# Side-chain substitutions in a nanobody designed against ferredoxin

Ferredoxin, the target: MVIITLQRDKCIGCNYCAEFAPEFFRMSKKDGKSVLLKSKDKKGFHTFKTPIPDAFEPCEKAAKACPVNIIDVKTT

Starting nanobody: QVQLVESGGGSVQPGGSLRLSCVVSGYTDDNYQTGWFRQVPGKGLEWVSGILIREDLPYYADSVKGRFTISQDNAKNTVYLQMNSLKPEDTAMYYCAARDLTYYRIGSENYWGKGTQVTVSS

Modelled complex:
């Protein structure tokens, strides 16, 4: 199980999350901030869970590169 | 303790070039991110560029792509920002920042340098 969390309200719009993990992140044209696809929002933390192990590496790269440290990726 | 010391700022005419340096000390491994932010008086911080040290992977804000290049010299623990084709809107205080990637959490803070001024004017 791969669990991805995005705190999008602090996103600065660098686009690298969508470049590194295009299956999981898109940039909103409305506000220029990252959107975690198929996520559920709870108080500004957007979480998506997937059993697909191939989600880990691209999402971890997005998390490490994020200049404002708003992406978390973990496995269970 | 992690410390960051910037240098290389100065004044230049539009179209000119400058190279900023950031000496990073206090990390025991290469699993960290280093980057540059800038601030114009009266405005918030703007992210400019970053590099993943272990991966040697540079990345850039859209406003500086093709004009700025971030690189590193691990033997000197130094990160460079080569700034070419400078514009008046690049005028700002430039801050070096670093963040540990081994034990990071959402919201973990950067270590910051004290900044170096870049002024682009005719």
């Amino acid at each position: 199980m791969v669990i991805i969390t995005l705190q999008r309200d602090k996103c600065i719009g660098c686009n690298y999350c969508a470049e590194f993990a295009p299956e999981f992140f898109r940039m909103s044209k409305k506000d220029g901030k990252s959107v975690l696809l198929k996520s559920k929002d709870k108080k500004g933390f957007h979480t998506f869970k997937t059993p697909i192990p191939d989600a880990f590496e691209p999402c971890e790269k997005a998390a490490k590169a994020c200049p404002v440290n708003i992406i978390d990726v973990k496995t269970t | 303790q992690v410390q960051l010391v910037e240098s290389g700022g100065g004044s230049v005419q539009p179209g000119g070039s400058l190279r900023l340096s950031c000496v990073v000390s206090g990390y025991t491994d290469d699993n960290y991110q280093t980057g540059w932010f800038r601030q114009v008086p009266g405005k918030g911080l703007e992210w400019v560029s970053g590099i993943l040290i272990r991966e040697d992977l540079p990345y850039y804000a859209d406003s500086v792509k093709g004009r700025f290049t971030i690189s590193q010299d691990n033997a000197k623990n130094t990160v460079y920002l080569q700034m070419n084709s400078l514009k008046p809107e690049d005028t700002a205080m430039y801050y070096c920042a670093a963040r540990d990637l081994t034990y990071y959490r959402i919201g973990s803070e950067n270590y910051w340098g004290k900044g170096t001024q870049v002024t682009v004017s005719s």

The site on ferredoxin comprised helical residues (Tyr16, Phe20 and much of Glu60 to Ala65), loops (including Ile12 and Cys66 to Ile70) and strands (Thr5, Phe45 and Ile71 to Val73). The nanobody met it with all three complementarity-determining regions (CDRs) and part of its framework. Residues are numbered sequentially along each chain, not by an antibody scheme.

All structures and binding outcomes described here were computed, not measured. Each trial altered the nanobody and was compared with the parent sequence, the best design up to that point.

## 1. Tyr104Leu and Ser108Thr

Together, Tyr104Leu and Ser108Thr in CDR3 were predicted to be beneficial for binding. Tyr104 had rested against the target's Ala63, whereas leucine lay against Lys64. Ser108 had only grazed the target's Asn69, whereas Thr108 hydrogen-bonded to it through its own backbone. The binder's Arg99 also gained a hydrogen bond to the Lys64 backbone, while Gln33 lost those to Ala65 and Cys66. Neither substitution could be credited separately, and both were carried forward.

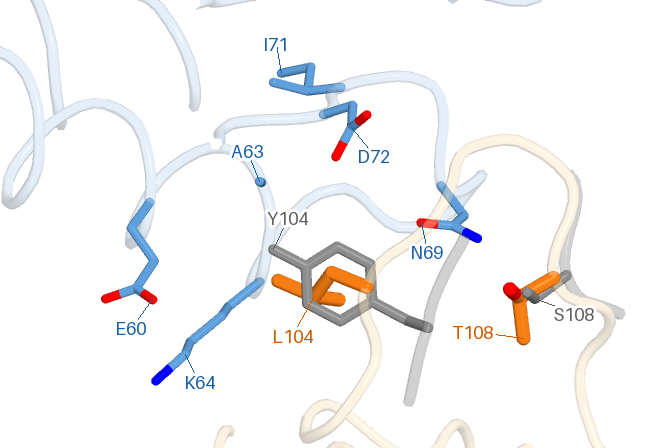
Tyr104Leu and Ser108Thr near the target's Ala63, Lys64 and Asn69, with old side chains gray, new ones orange and target residues blue. Each close-up shows one of several predicted models, with close polar atoms joined by dashes; the text follows the consensus of the predictions, so the two can differ.

## 2. Arg99Ile

When Arg99Ile was applied in CDR3, modelled binding weakened greatly. Arginine had hydrogen-bonded to the backbone of the target's Lys64 and Cys66 and leaned on Asn69. The variant could not be placed reliably, perhaps because isoleucine offers backbone carbonyls neither a hydrogen-bond donor nor a positive charge.

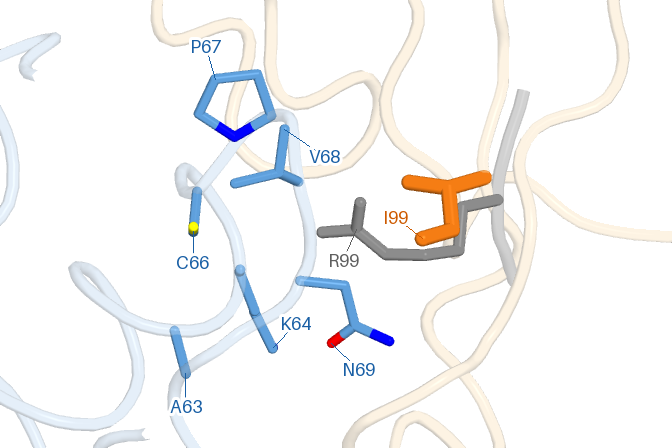
Arg99Ile beside the target's Lys64, Cys66 and Asn69.

## 3. Arg105Lys

The Arg105Lys variant was predicted to bind about as tightly as the parent sequence, and was not adopted. This CDR3 position hydrogen-bonded to the target's Asn69 through its main chain both before and after, so exchanging one long cation for another probably mattered little.

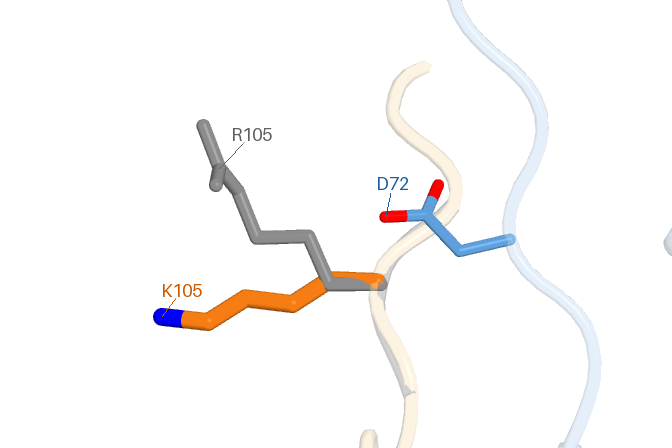
Arg105Lys with the target's Asp72.

## 4. Glu55Val

The Glu55Val variant was computed to bind far less strongly. Glu55, in CDR2, had formed a salt bridge with the target's Lys64, which a short, uncharged valine cannot do. No dependable arrangement of the complex emerged, suggesting that the charge pair helped to anchor the nanobody.

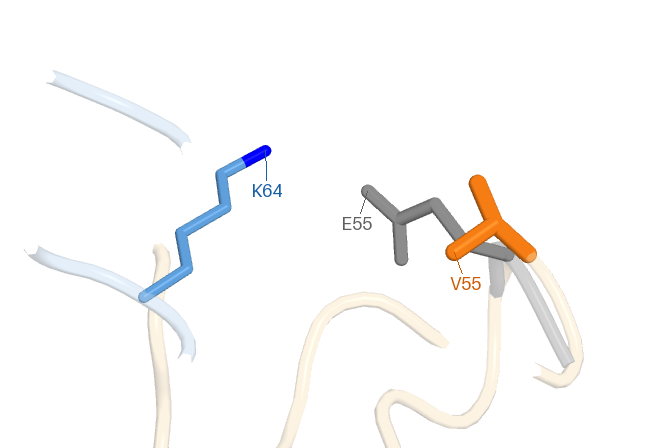
Glu55Val, laid onto the earlier design's pose, beside the target's Lys64.

## 5. Ile106Trp and Gly107Tyr

The variant combining Ile106Trp and Gly107Tyr in CDR3 came out behind the parent sequence in predicted binding. Ile106 had nestled among the target's Thr5, Gln7, Phe45, Ile70, Ile71 and Asp72, while Gly107 shared a main-chain hydrogen bond with Asn69. The variant's position was uncertain. Two large rings may have crowded this close-fitting segment, although either alone could have been responsible.

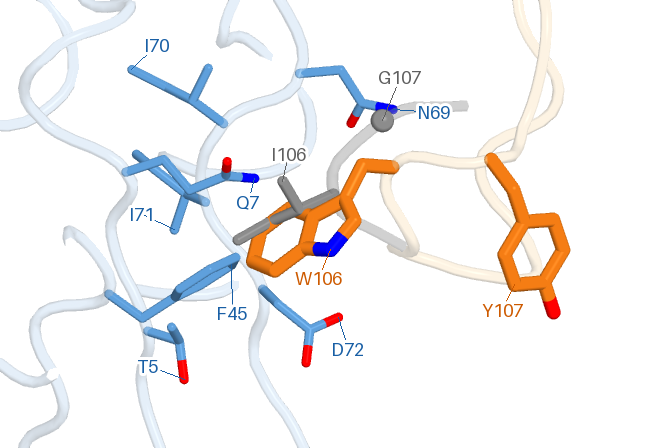
Ile106Trp and Gly107Tyr with the target's Thr5, Phe45, Asn69 and Ile70.

## 6. Arg99Tyr

Arg99Tyr was expected to weaken the complex severely, and the modelling yielded no trustworthy structure. Tyrosine can donate a hydrogen bond, but its rigid, neutral ring was presumably a poor replacement for the flexible cation that reached the backbone of the target's Lys64 and Cys66.

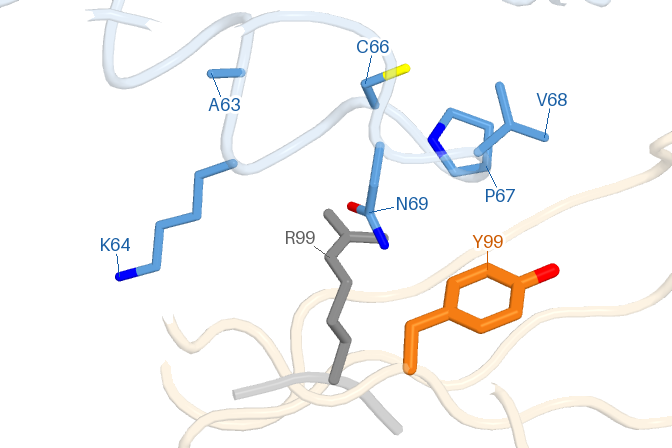
Arg99Tyr beside the target's Lys64, Cys66 and Asn69.

## 7. Leu57Phe

Leu57Phe in CDR2 was predicted to be roughly neutral for binding, and leucine was retained. It had touched the target's Phe20 and Lys61, whereas phenylalanine touched only Phe20. Either hydrophobic side chain appeared able to cover that ring.

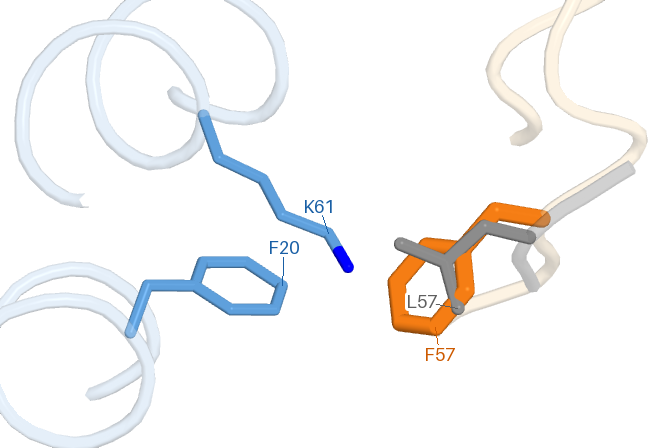
Leu57Phe with the target's Phe20 and Lys61.

## 8. Leu101Asp

With Leu101Asp in CDR3, computed binding fell sharply and no convincing pose remained. Leucine had lain against the target's Lys64. An acid might seem a natural partner for lysine, but much of a lysine side chain is hydrocarbon, and the result suggested that this position served as nonpolar cover.

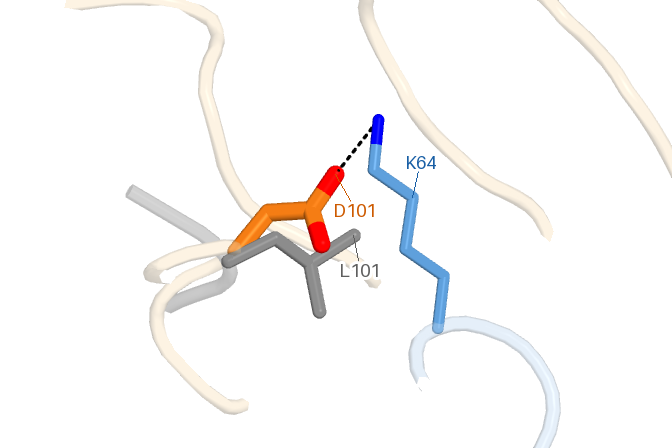
Leu101Asp beside the target's Lys64.

## 9. Leu52Ala

The Leu52Ala variant was predicted to bind less tightly than the parent sequence. Leu52, in CDR2, had also pressed against the target's Lys64. The variant's placement was unresolved, but a lone methyl group was plausibly too small to preserve that packing.

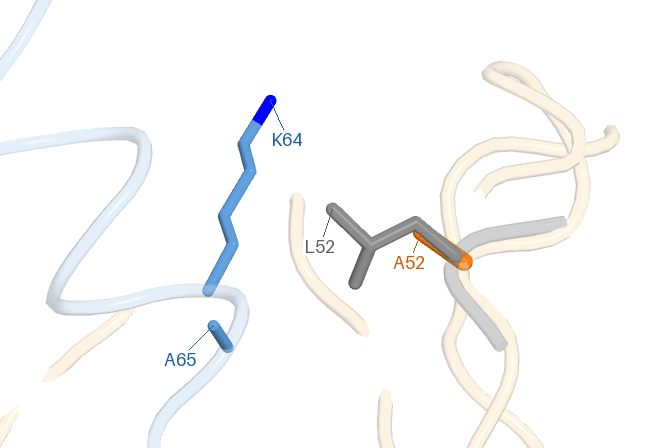
Leu52Ala with the target's Lys64 and Ala65.

## 10. Tyr59Trp and Ile106Asn

The variant carrying Tyr59Trp and Ile106Asn bound much less strongly in the model and had no well-defined orientation. Tyr59, at the edge of CDR2, had packed against the target's Tyr16 and Ala65 and hydrogen-bonded to the Ala65 backbone. Tryptophan lacks its hydroxyl, while asparagine would bring a polar amide to the patch around the target's Phe45 and Ile70. Either change could have caused the loss.

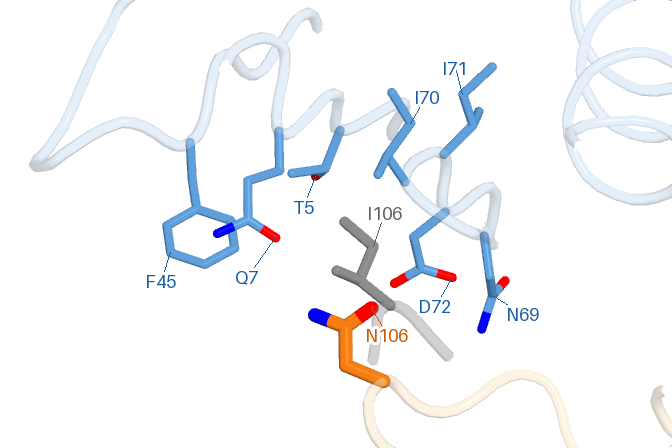
Ile106Asn, laid onto the earlier design's pose, with the target's Thr5, Phe45 and Ile70.

## 11. Leu101Val and Ile106Asp

Tested together, Leu101Val and Ile106Asp trailed the parent sequence in predicted binding. Valine kept contact with the target's Lys64, but aspartate gave up the broad packing of Ile106 and merely brushed Gln7 and Asn69. The binder's Gly107 lost its hydrogen bond to Asn69, and Arg105 came close to the target's like-charged Lys74. These changes pointed towards position 106, without excluding a cost from valine.

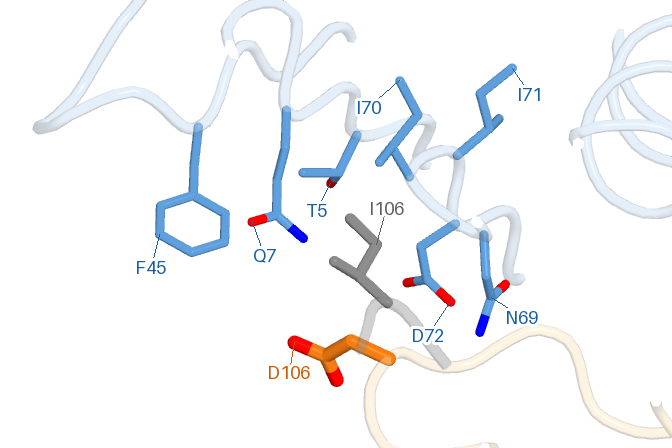
Ile106Asp with the target's Gln7, Phe45, Asn69 and Ile70.

## 12. Arg99Glu and Thr108Asn

Arg99Glu with Thr108Asn was expected to weaken the complex greatly, and no reliable structure was obtained. Glutamate would present a negative charge to the backbone carbonyls of the target's Lys64 and Cys66, where arginine had donated hydrogen bonds. Thr108 had bonded to Asn69 through its main chain, and the effect of replacing it could not be separated.

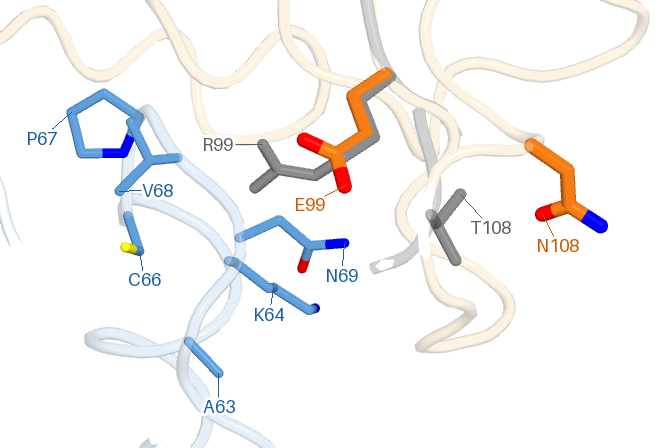
Arg99Glu and Thr108Asn, laid onto the earlier design's pose, near the target's Lys64, Cys66 and Asn69.

## 13. Asn31Tyr

Asn31Tyr in CDR1 was predicted to be detrimental to binding, and left the docking uncertain. Asn31 had made only glancing contact with the target's Lys64, so the contacts did not explain this result.

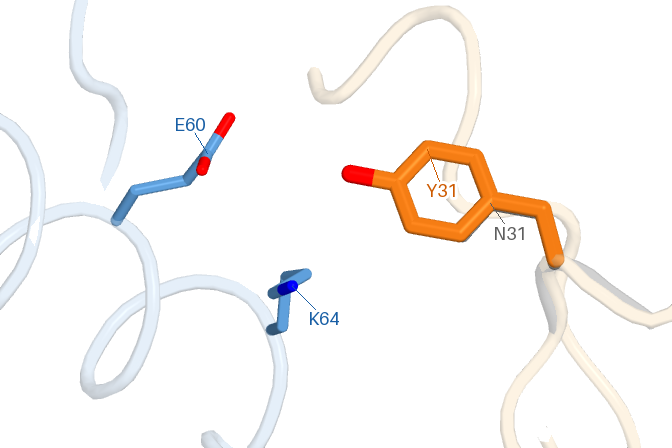
Asn31Tyr near the target's Glu60 and Lys64.

## 14. Gln33Lys

When Gln33Lys was applied in CDR1, modelled binding strengthened greatly. Glutamine had hydrogen-bonded only to the backbone of the target's Lys64. Lysine kept that bond and added bonds to the Cys66 backbone and to Asn69. The binder's Arg99 relinquished its bonds to Lys64 and Cys66, Arg105 lost its bond to Asn69, and Asn110 gained one.

Carbonyls at the end of a helix are often free to accept hydrogen bonds and tend to attract cations. Lys33 seemed to serve this spot better than Arg99 had, and it was carried forward.

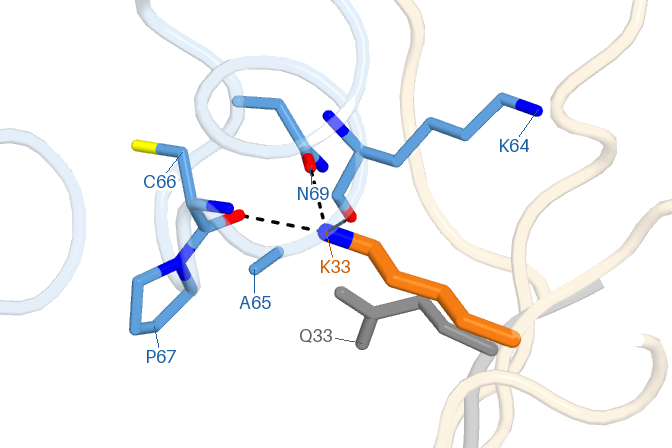
Gln33Lys with the target's Lys64, Cys66 and Asn69.

## 15. Leu101Met

The Leu101Met variant was computed to bind less tightly than the new parent sequence. Both side chains lay against the target's Lys64, so the contacts offered no clear explanation. Leucine's branched, less flexible shape may simply have fitted better.

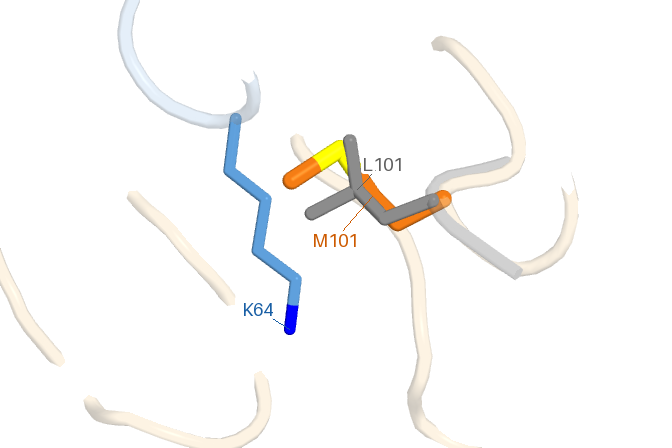
Leu101Met beside the target's Lys64.

## 16. Tyr59Arg and Asn110Val

The variant with Tyr59Arg and Asn110Val was predicted to bind far less strongly. Arginine still touched the target's Tyr16, but lost both the packing and the hydrogen bond that tyrosine had made with Ala65. In CDR3, valine exchanged the hydrogen bond from Asn110 to the target's Asn69 for a faint contact. The two losses could not be weighed separately.

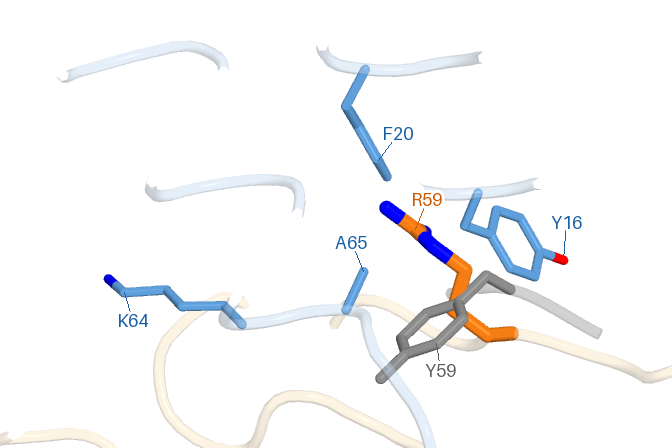
Tyr59Arg with the target's Tyr16 and Ala65.

## 17. Asn110Tyr

Asn110Tyr came out ahead of the parent sequence in predicted binding. Asparagine had hydrogen-bonded to the target's Asn69. Tyrosine instead bonded to the Pro67 backbone and packed against Pro67 and Asn69. Its ring and hydroxyl probably allowed it to cover this loop while still making a polar contact, and it was carried forward.

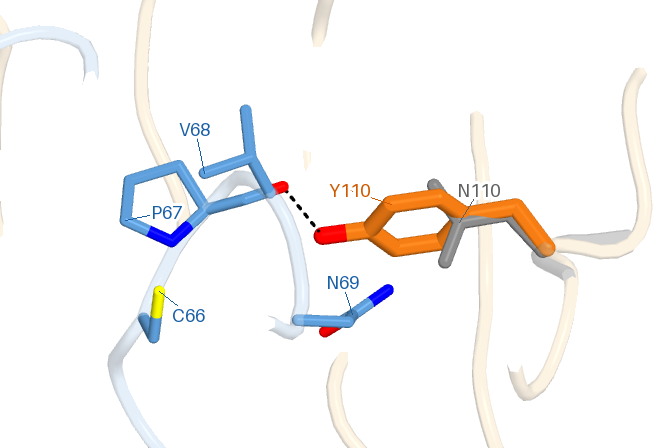
Asn110Tyr with the target's Pro67 and Asn69.

## 18. Arg99Thr

Arg99Thr was expected to leave binding about unchanged, and arginine was retained. Arg99 had packed against and hydrogen-bonded to the target's Asn69, which threonine scarcely reached. The binder's Leu104 gained contact with Asn69 as Tyr110 lost it. Earlier replacements of Arg99 had been costly, but Lys33 now held the backbone of Lys64 and Cys66, probably making arginine dispensable. Threonine itself had not been tried before that change.

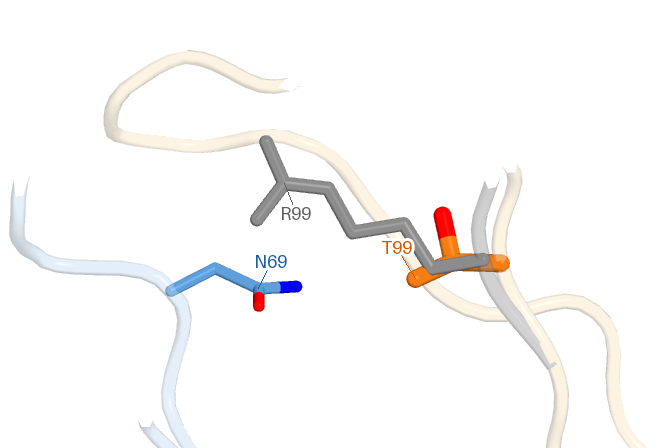
Arg99Thr beside the target's Asn69.

## The resulting design

The best design overall combined Gln33Lys, Tyr104Leu, Ser108Thr and Asn110Tyr. Its predicted binding was far better than that of the starting nanobody, although the interface was modelled with only moderate confidence.

Final sequence: QVQLVESGGGSVQPGGSLRLSCVVSGYTDDNYKTGWFRQVPGKGLEWVSGILIREDLPYYADSVKGRFTISQDNAKNTVYLQMNSLKPEDTAMYYCAARDLTYLRIGTEYYWGKGTQVTVSS

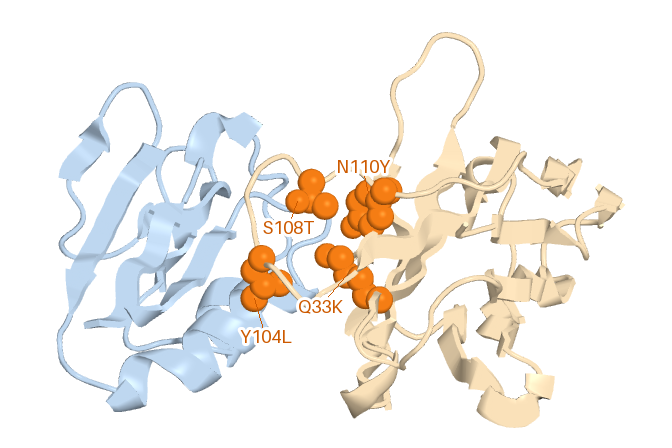
The whole final complex, with ferredoxin pale blue, the nanobody pale orange and side chains that differ from the start as orange spheres.

## What the predictions favored

The predictions favored a cationic hydrogen-bond donor at the backbone of the target's Lys64 and Cys66, best supplied by lysine at binder position 33. Around the Lys64 side chain, they favored an acid at 55 and leucines at 52 and 101, with Leu104 alongside. Tyrosine at 110 suited the target's Pro67 and Asn69.

On either flank, the best design kept Tyr59 against the target's Tyr16 and Ala65, and Ile106 on the patch around Phe45 and Ile70. Every variant altering either fared worse, though each carried a second substitution. The framework's Trp47 and Tyr60 also met the target but were never varied. Position 57 accepted leucine or phenylalanine, and 105 arginine or lysine.

The predictions argued against removing the charge at 55, shrinking 52, placing aspartate or methionine at 101 or tyrosine at 31, and replacing Arg99 while no other cation reached the target's backbone. More tentatively, they disfavored polar or bulky residues at 106.